The target was the multidrug resistance operon repressor from Clostridium.

Target sequence: MENSKASVLIKLTNSIYRCTQMYVDKKLKKFNLTTGTYPYILVLKRREGINQNELSRELNVDKSLCSRTIKRLIGLNYIRMEENKEDIRAHKLYITNKAEDVMPKIVKIIQEWIHILVQGTDEQEIAISIEFLERVLKNGTIYREKYCERMKKIE

Starting minibinder: SSSRSAEMFYYVMMALLHGGILSSDQSRRLLRLAARFAKSSDEEEKERAFEEARRIVEEAEREFQ

All structures, and every judgement of whether binding rose, fell or held steady, came from computation rather than measurement.

## Round 1: position 5

The substitution was S to I at position 5, in the binder's first helix. The starting design, which served as the initial baseline, could not be placed reliably on the target, so S5 had no assignable contacts. Predicted affinity was neither raised nor lowered appreciably. The variant's placement was equally uncertain, and the substitution was not kept.

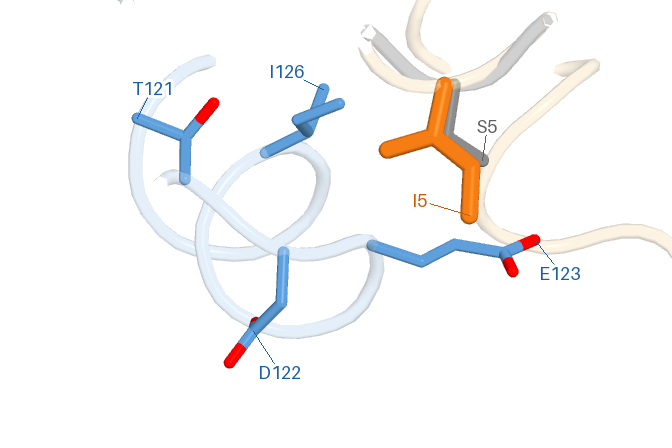
S to I at binder position 5 near target T121, D122, E123 and I126, with the old side chain gray, the new one orange and target residues blue. In every panel, a dashed line is a polar contact in that particular model; the text follows the consensus of the predictions, so the two can differ.

## Round 2: position 64

The binder was changed from F to N at position 64, in its third helix, where F64 had no established partners. What followed for predicted binding was impairment, and the change was dropped. The variant also lacked a reliable placement, so contacts could not explain the result, although losing a large aromatic group may have mattered.

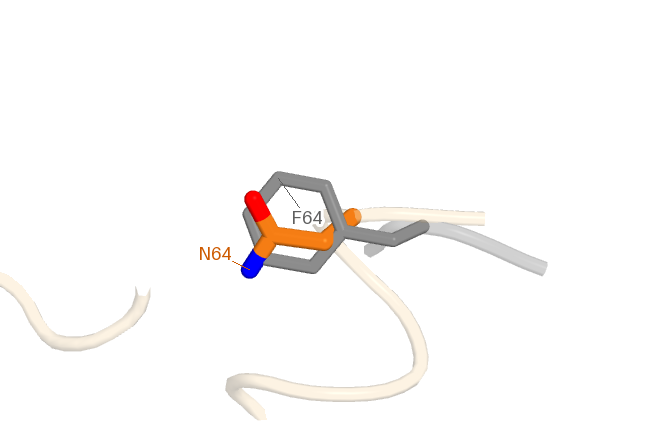
F to N at binder position 64, with no target residue close enough to draw.

## Round 3: position 35

Next came A to E at position 35, in the second helix, where the alanine's contacts were likewise unknown. With this applied, modelled binding persisted almost unchanged. The added charge did not settle the binder onto the target, and A35 stayed.

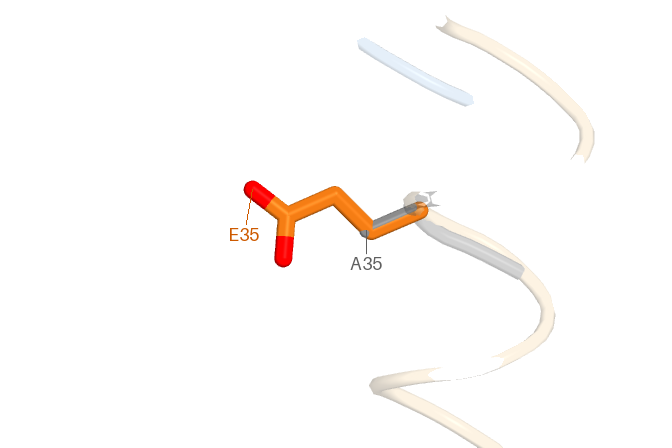
A to E at binder position 35, with no target residue close enough to draw.

## Round 4: position 24

This round considered S to T at position 24, a second-helix residue with no defined contacts. Computed affinity stayed about level with the baseline. Threonine keeps the hydroxyl and adds only a methyl group, and the complex remained ill defined. The baseline stood.

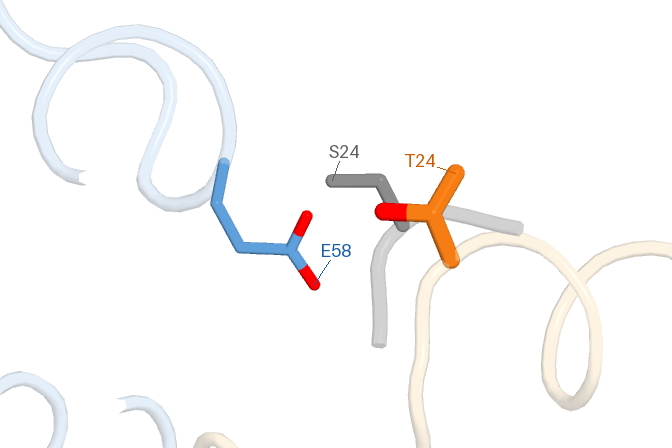
S to T at binder position 24, near target E58.

## Round 5: position 22

The binder was changed from L to E at position 22, in the loop after the first helix, where no partners could be assigned to the leucine. Predicted binding was impaired, and L22 was retained. Charge in place of a hydrophobic side chain may have unsettled the loop, but there was no dependable model of the complex to confirm this.

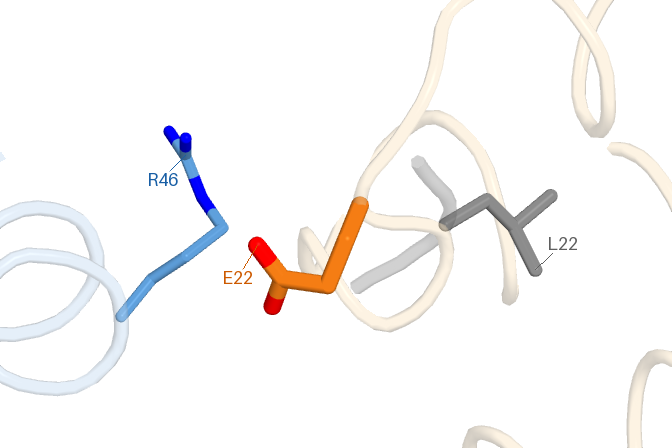
L to E at binder position 22, near target R46.

## Round 6: position 16

The substitution was L to M at position 16, in the first helix, again with the original contacts unresolved. Binding was expected to remain much as before. M16 did rest against target L133, a reasonable hydrophobic pairing, but it brought no clear advantage and was not adopted.

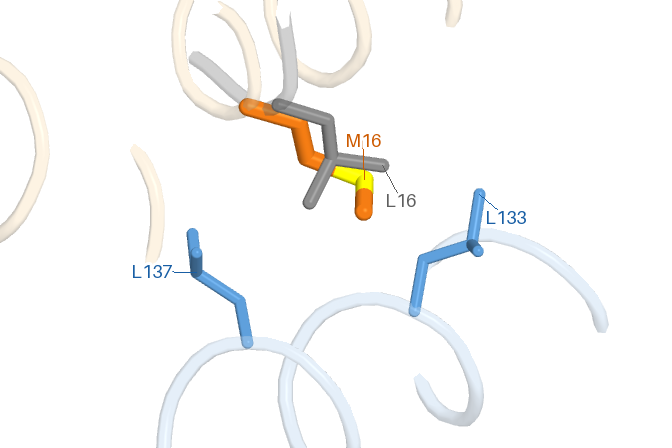
L to M at binder position 16, with target L133 and L137.

## Round 7: position 26

Under consideration was Q to R at position 26, in the second helix, where the glutamine had no identified partner. Predicted affinity was essentially level with the baseline. R26 made no consistent contact with the target, which probably left its charge little to do. Q26 stayed.

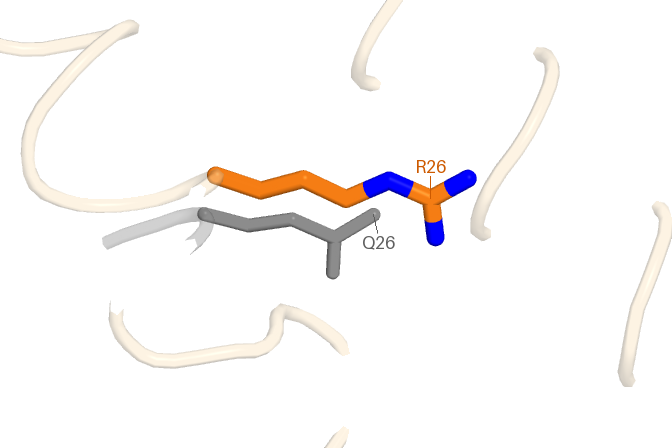
Q to R at binder position 26, with no target residue close enough to draw.

## Round 8: position 9

The binder was changed from F to A at position 9, in the first helix, where the ring's contacts were undetermined. Computed binding was enhanced, and this variant became the baseline. It had a defined placement, with A9 nestled against target V118 and I126. The phenyl ring had probably been too bulky for this hydrophobic patch, whereas a methyl group let the helix approach.

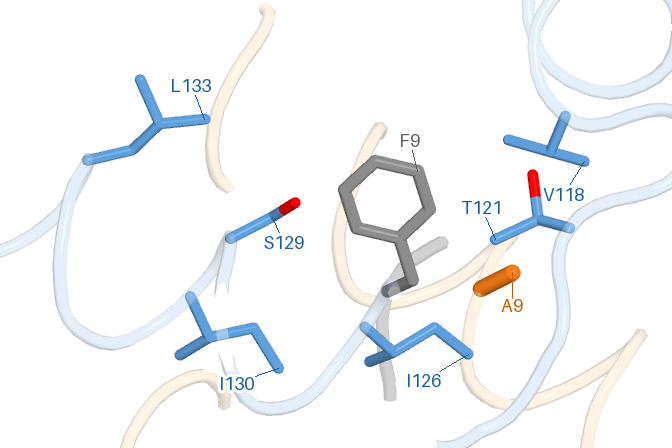
F to A at binder position 9, with target V118, T121, I126, S129, I130 and L133.

## Round 9: position 13

The substitution was M to E at position 13, a helical turn beyond A9. M13 had lain against target I114 and V118. With glutamate there, modelled binding weakened sharply, and the change was discarded. The binder lost its defined placement, most likely because burying a carboxylate against nonpolar side chains costs it water without offering a partner in return.

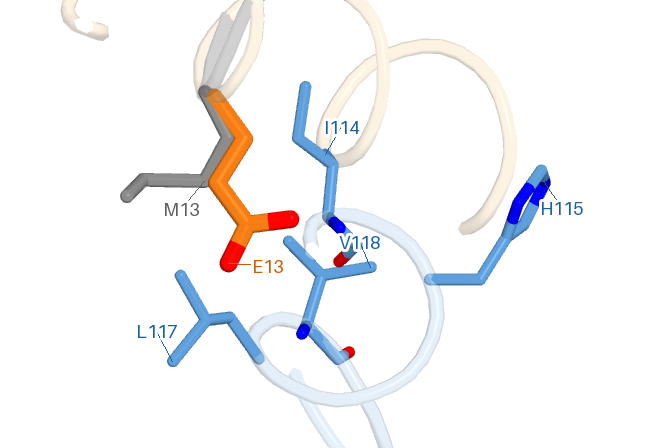
M to E at binder position 13, with target I114, H115, L117 and V118.

## Round 10: positions 19 and 21

This round combined two loop substitutions, G to E at position 19 and I to S at position 21. G19 had grazed target Y38, P39 and L42, while I21 had pressed against V107 and I110. Predicted affinity fell far below the baseline, and neither was kept. The variant could no longer be placed reliably. Serine removed a hydrophobic contact and glutamate may have crowded the loop, but their effects could not be separated.

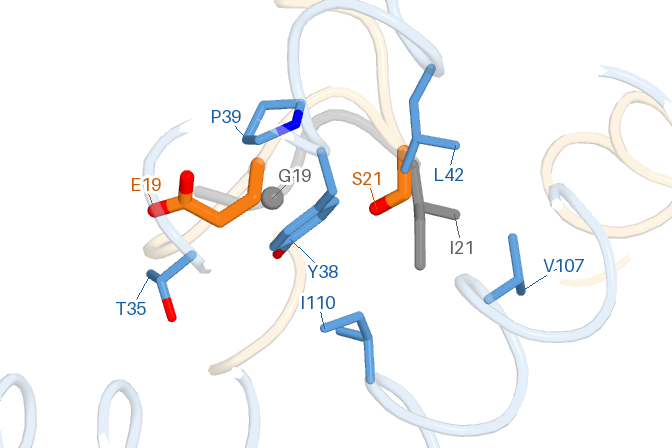
G to E at binder position 19 and I to S at position 21, with target T35, Y38, P39, L42, V107 and I110.

## Round 11: position 35

The binder was changed from A to L at position 35, where the alanine only just reached target I130. Predicted binding was enhanced, and L35 joined the baseline. Leucine packed against target I130 and E131, although binder K39 lost its packing against E131. The larger nonpolar side chain probably filled space that alanine had left open. Glutamate had brought no gain here, but that test preceded A9 and was not directly comparable.

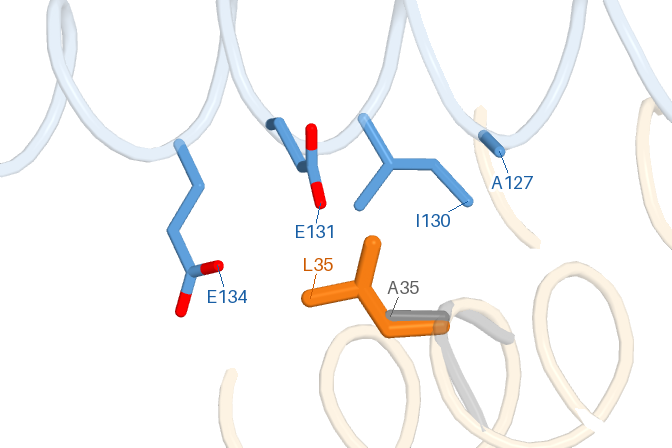
A to L at binder position 35, with target A127, I130, E131 and E134.

## Round 12: positions 13 and 61

M to Q at position 13 was paired with E to W at position 61, in the third helix. M13 had covered target I114, L117 and V118, and E61 had hydrogen-bonded to target Q111. With both applied, binding was expected to weaken greatly, and the baseline stood. The complex became ill defined again. A polar amide on the hydrophobic patch, an oversized tryptophan, or both could have been responsible.

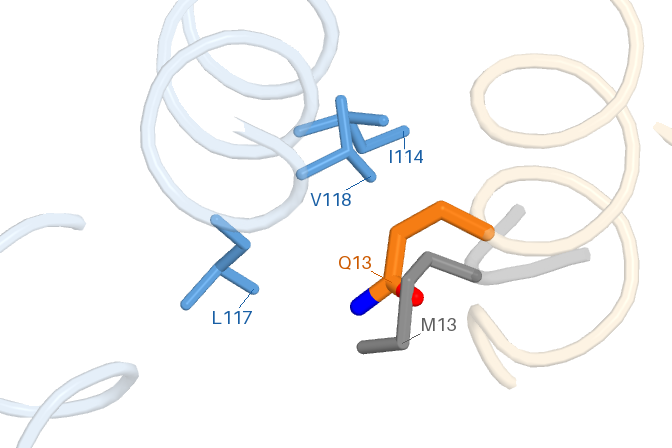
M to Q at binder position 13, with target I114, L117 and V118.

## Round 13: position 13

This round considered M to G at position 13, removing the side chain that lay across target I114, L117 and V118. Computed affinity was raised, and G13 was carried forward. Glycine made only glancing contact with I114 and V118, so its own contacts did not explain the gain. One inference was that, despite glycine's usual cost to helix stability, the extra room let neighboring residues seat better. Methionine may have been chemically suitable but bulky, while glutamate had added charge to the bulk.

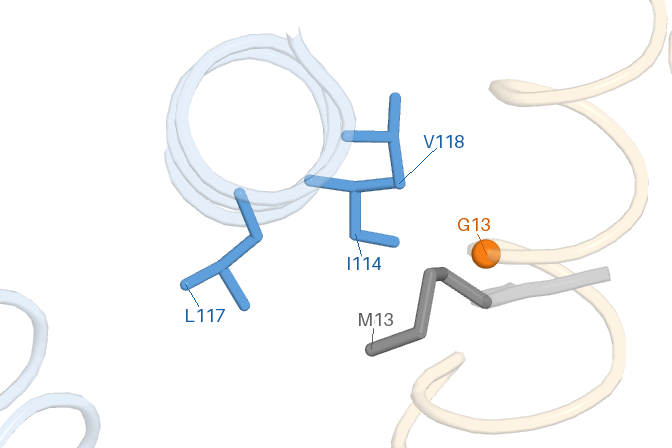
M to G at binder position 13, with target I114, L117 and V118.

## Round 14: position 61

The binder was changed from E to V at position 61, where the glutamate had formed a hydrogen bond with target Q111. Modelled binding was enhanced, and V61 entered the baseline. Valine packed against target V107 and Q111, and binder Y10 gained a hydrogen bond to Q111. A compact nonpolar residue apparently suited the surface at V107, while Q111 still had a polar partner.

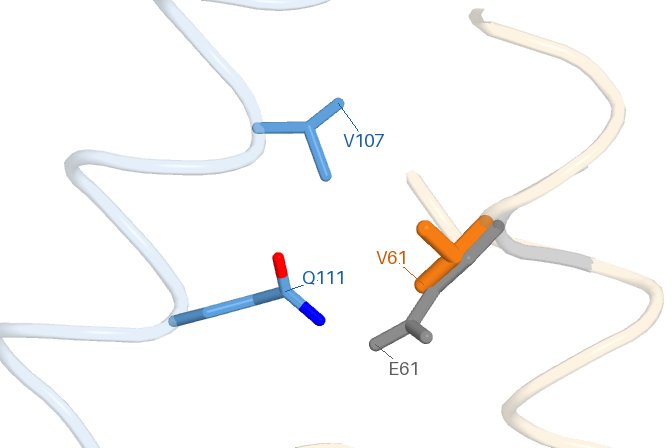
E to V at binder position 61, with target V107 and Q111.

## Round 15: positions 18 and 63

H to G at position 18, in the loop, came with E to L at position 63, in the third helix. H18 had brushed target Y38, L42, I110 and I114, and E63 had only skimmed K45. With both applied, predicted binding strengthened, and both were carried forward.

G18 kept the same light contacts, while L63 lay against target K45 and R46, whose long aliphatic stems can accommodate a leucine. Binder S23 gained packing against R46, while F64 lost its packing there and V61 lost its packing against Q111. The leucine offered the more visible explanation, but neither substitution was tested alone.

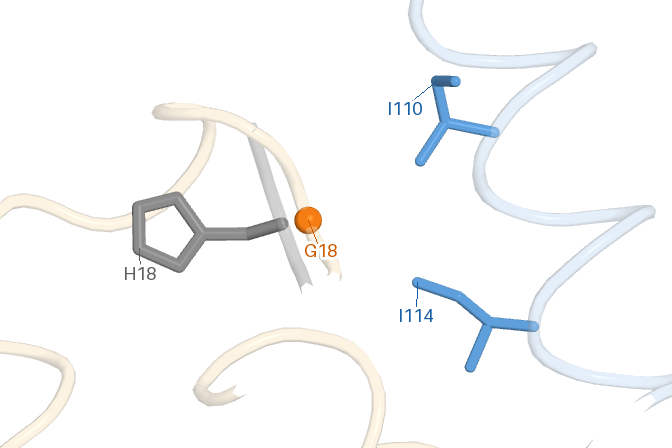
H to G at binder position 18, with target I110 and I114.

## Round 16: position 34

The next candidate was A to G at position 34, in the second helix, where alanine lightly touched target I126 and I130. Computed affinity was about the same, and A34 was retained. Glycine kept those marginal contacts, binder L22 gained a backbone hydrogen bond to target R46, and binder A38 gained packing against I126. These additions yielded no net benefit, perhaps because glycine also loosened the helix.

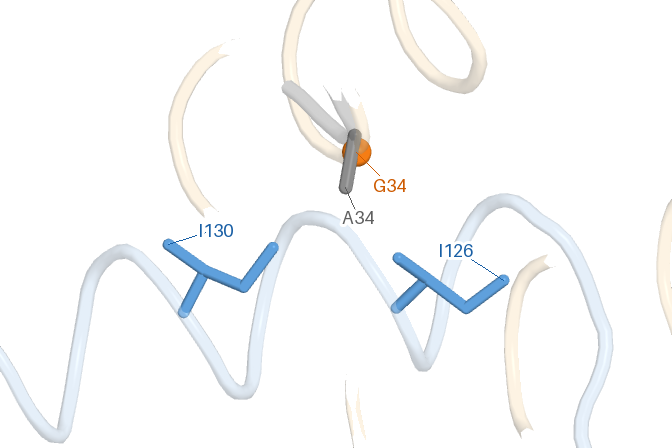
A to G at binder position 34, with target I126 and I130.

## Round 17: positions 13 and 16

The binder was changed from G to A at position 13 and from L to R at position 16. G13 had been in faint contact with target I114, and L16 with L133. Predicted binding was impaired, and the pair was dropped.

A13 grazed I114 and V118, while R16 found no stable partner. Binder A9 lost its packing against target V118 and T121, and binder L31 lost its packing against I130. This suggested that the helices had shifted, whether because of the added methyl group, the charge near L133, or both.

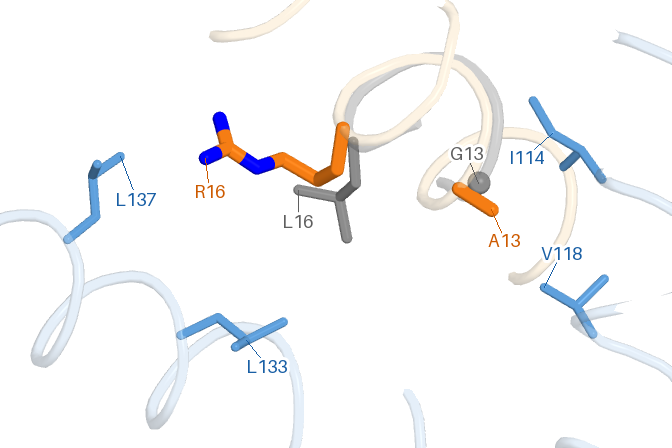
G to A at binder position 13 and L to R at position 16, with target I114, V118, L133 and L137.

## Round 18: positions 13 and 17

G to Q at position 13 was combined with L to Q at position 17, both in the first helix. G13 had lightly touched target I114, and L17 had packed against it. With both applied, modelled binding weakened, and the baseline stood.

Q13 packed against I114 and V118, but Q17 only brushed target I16, T20, Y38, I110, I114 and L117. Polar amides were probably a poor match for this largely hydrophobic surface, though the loss could not be assigned to either one.

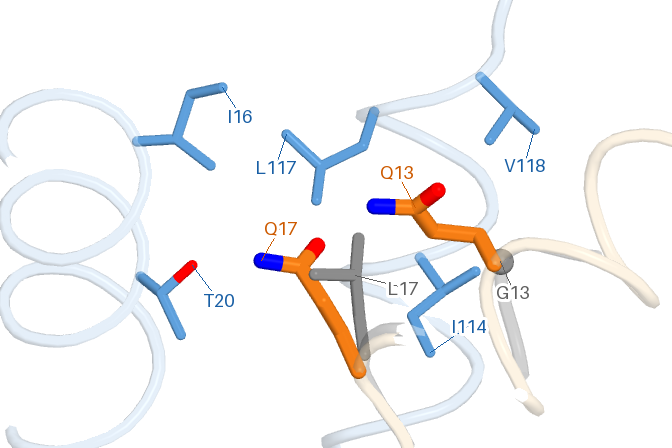
G to Q at binder position 13 and L to Q at position 17, with target I16, T20, I114, L117 and V118.

## The resulting design

The best design was the baseline set in round 15, carrying A9, G13, G18, L35, V61 and L63. Its predicted binding was far better than the starting design's, and its modelled interface was well defined.

Final sequence: SSSRSAEMAYYVGMALLGGGILSSDQSRRLLRLALRFAKSSDEEEKERAFEEARRIVEEAVRLFQ

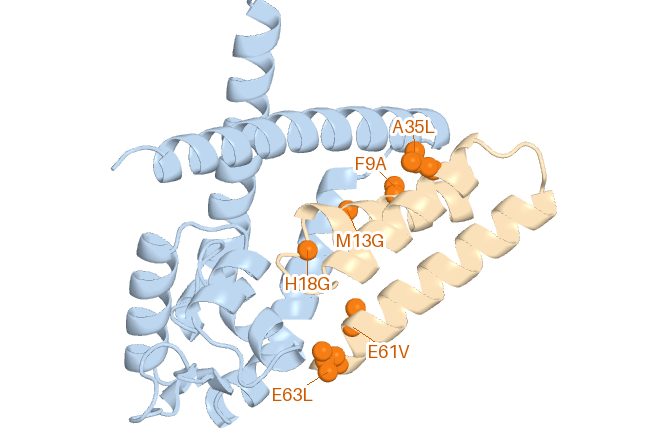
The final complex, with the target pale blue, the binder pale orange and the side chains that differ from the start as orange spheres.

## What the target wanted

The predictions favored close, mostly nonpolar packing along the target surface from V107 to I130. In the binder's first helix, this meant small residues at positions 9 and 13, with alanine against target V118, T121 and I126 and glycine beside I114. Larger hydrophobic residues surrounded them: binder M8 met target I126, V12 met I130, and Y10, M14 and L17 met I114. In the second helix, position 35 favored leucine, which joined L31 against target I130.

Further along the interface, binder I21 and V61 covered target V107, and F64 lay against L42, K45, M103 and V107. Position 61 favored a compact nonpolar side chain, while L63, against target K45 and R46, was supported only in combination with G18.

Polar contacts complemented the packing. Binder Y10 hydrogen-bonded to target Q111, S5 to E123, and the G20 backbone to R46. Binder K39 and K46 formed salt bridges with target E131 and E123, respectively. These were features of the final model whose individual contributions were not tested.

The predictions argued against an aromatic ring at binder position 9 and against bulk, especially with charge, at position 13. They also disfavored E22 and N64, though only before the binder had a defined placement. Polar or charged residues at 16, 17, 19 and 21, and tryptophan at 61, appeared only in unfavorable pairs and so remained suspects. Overall, the predictions favored nonpolar side chains sized to the available space, which sometimes meant removing a side chain altogether.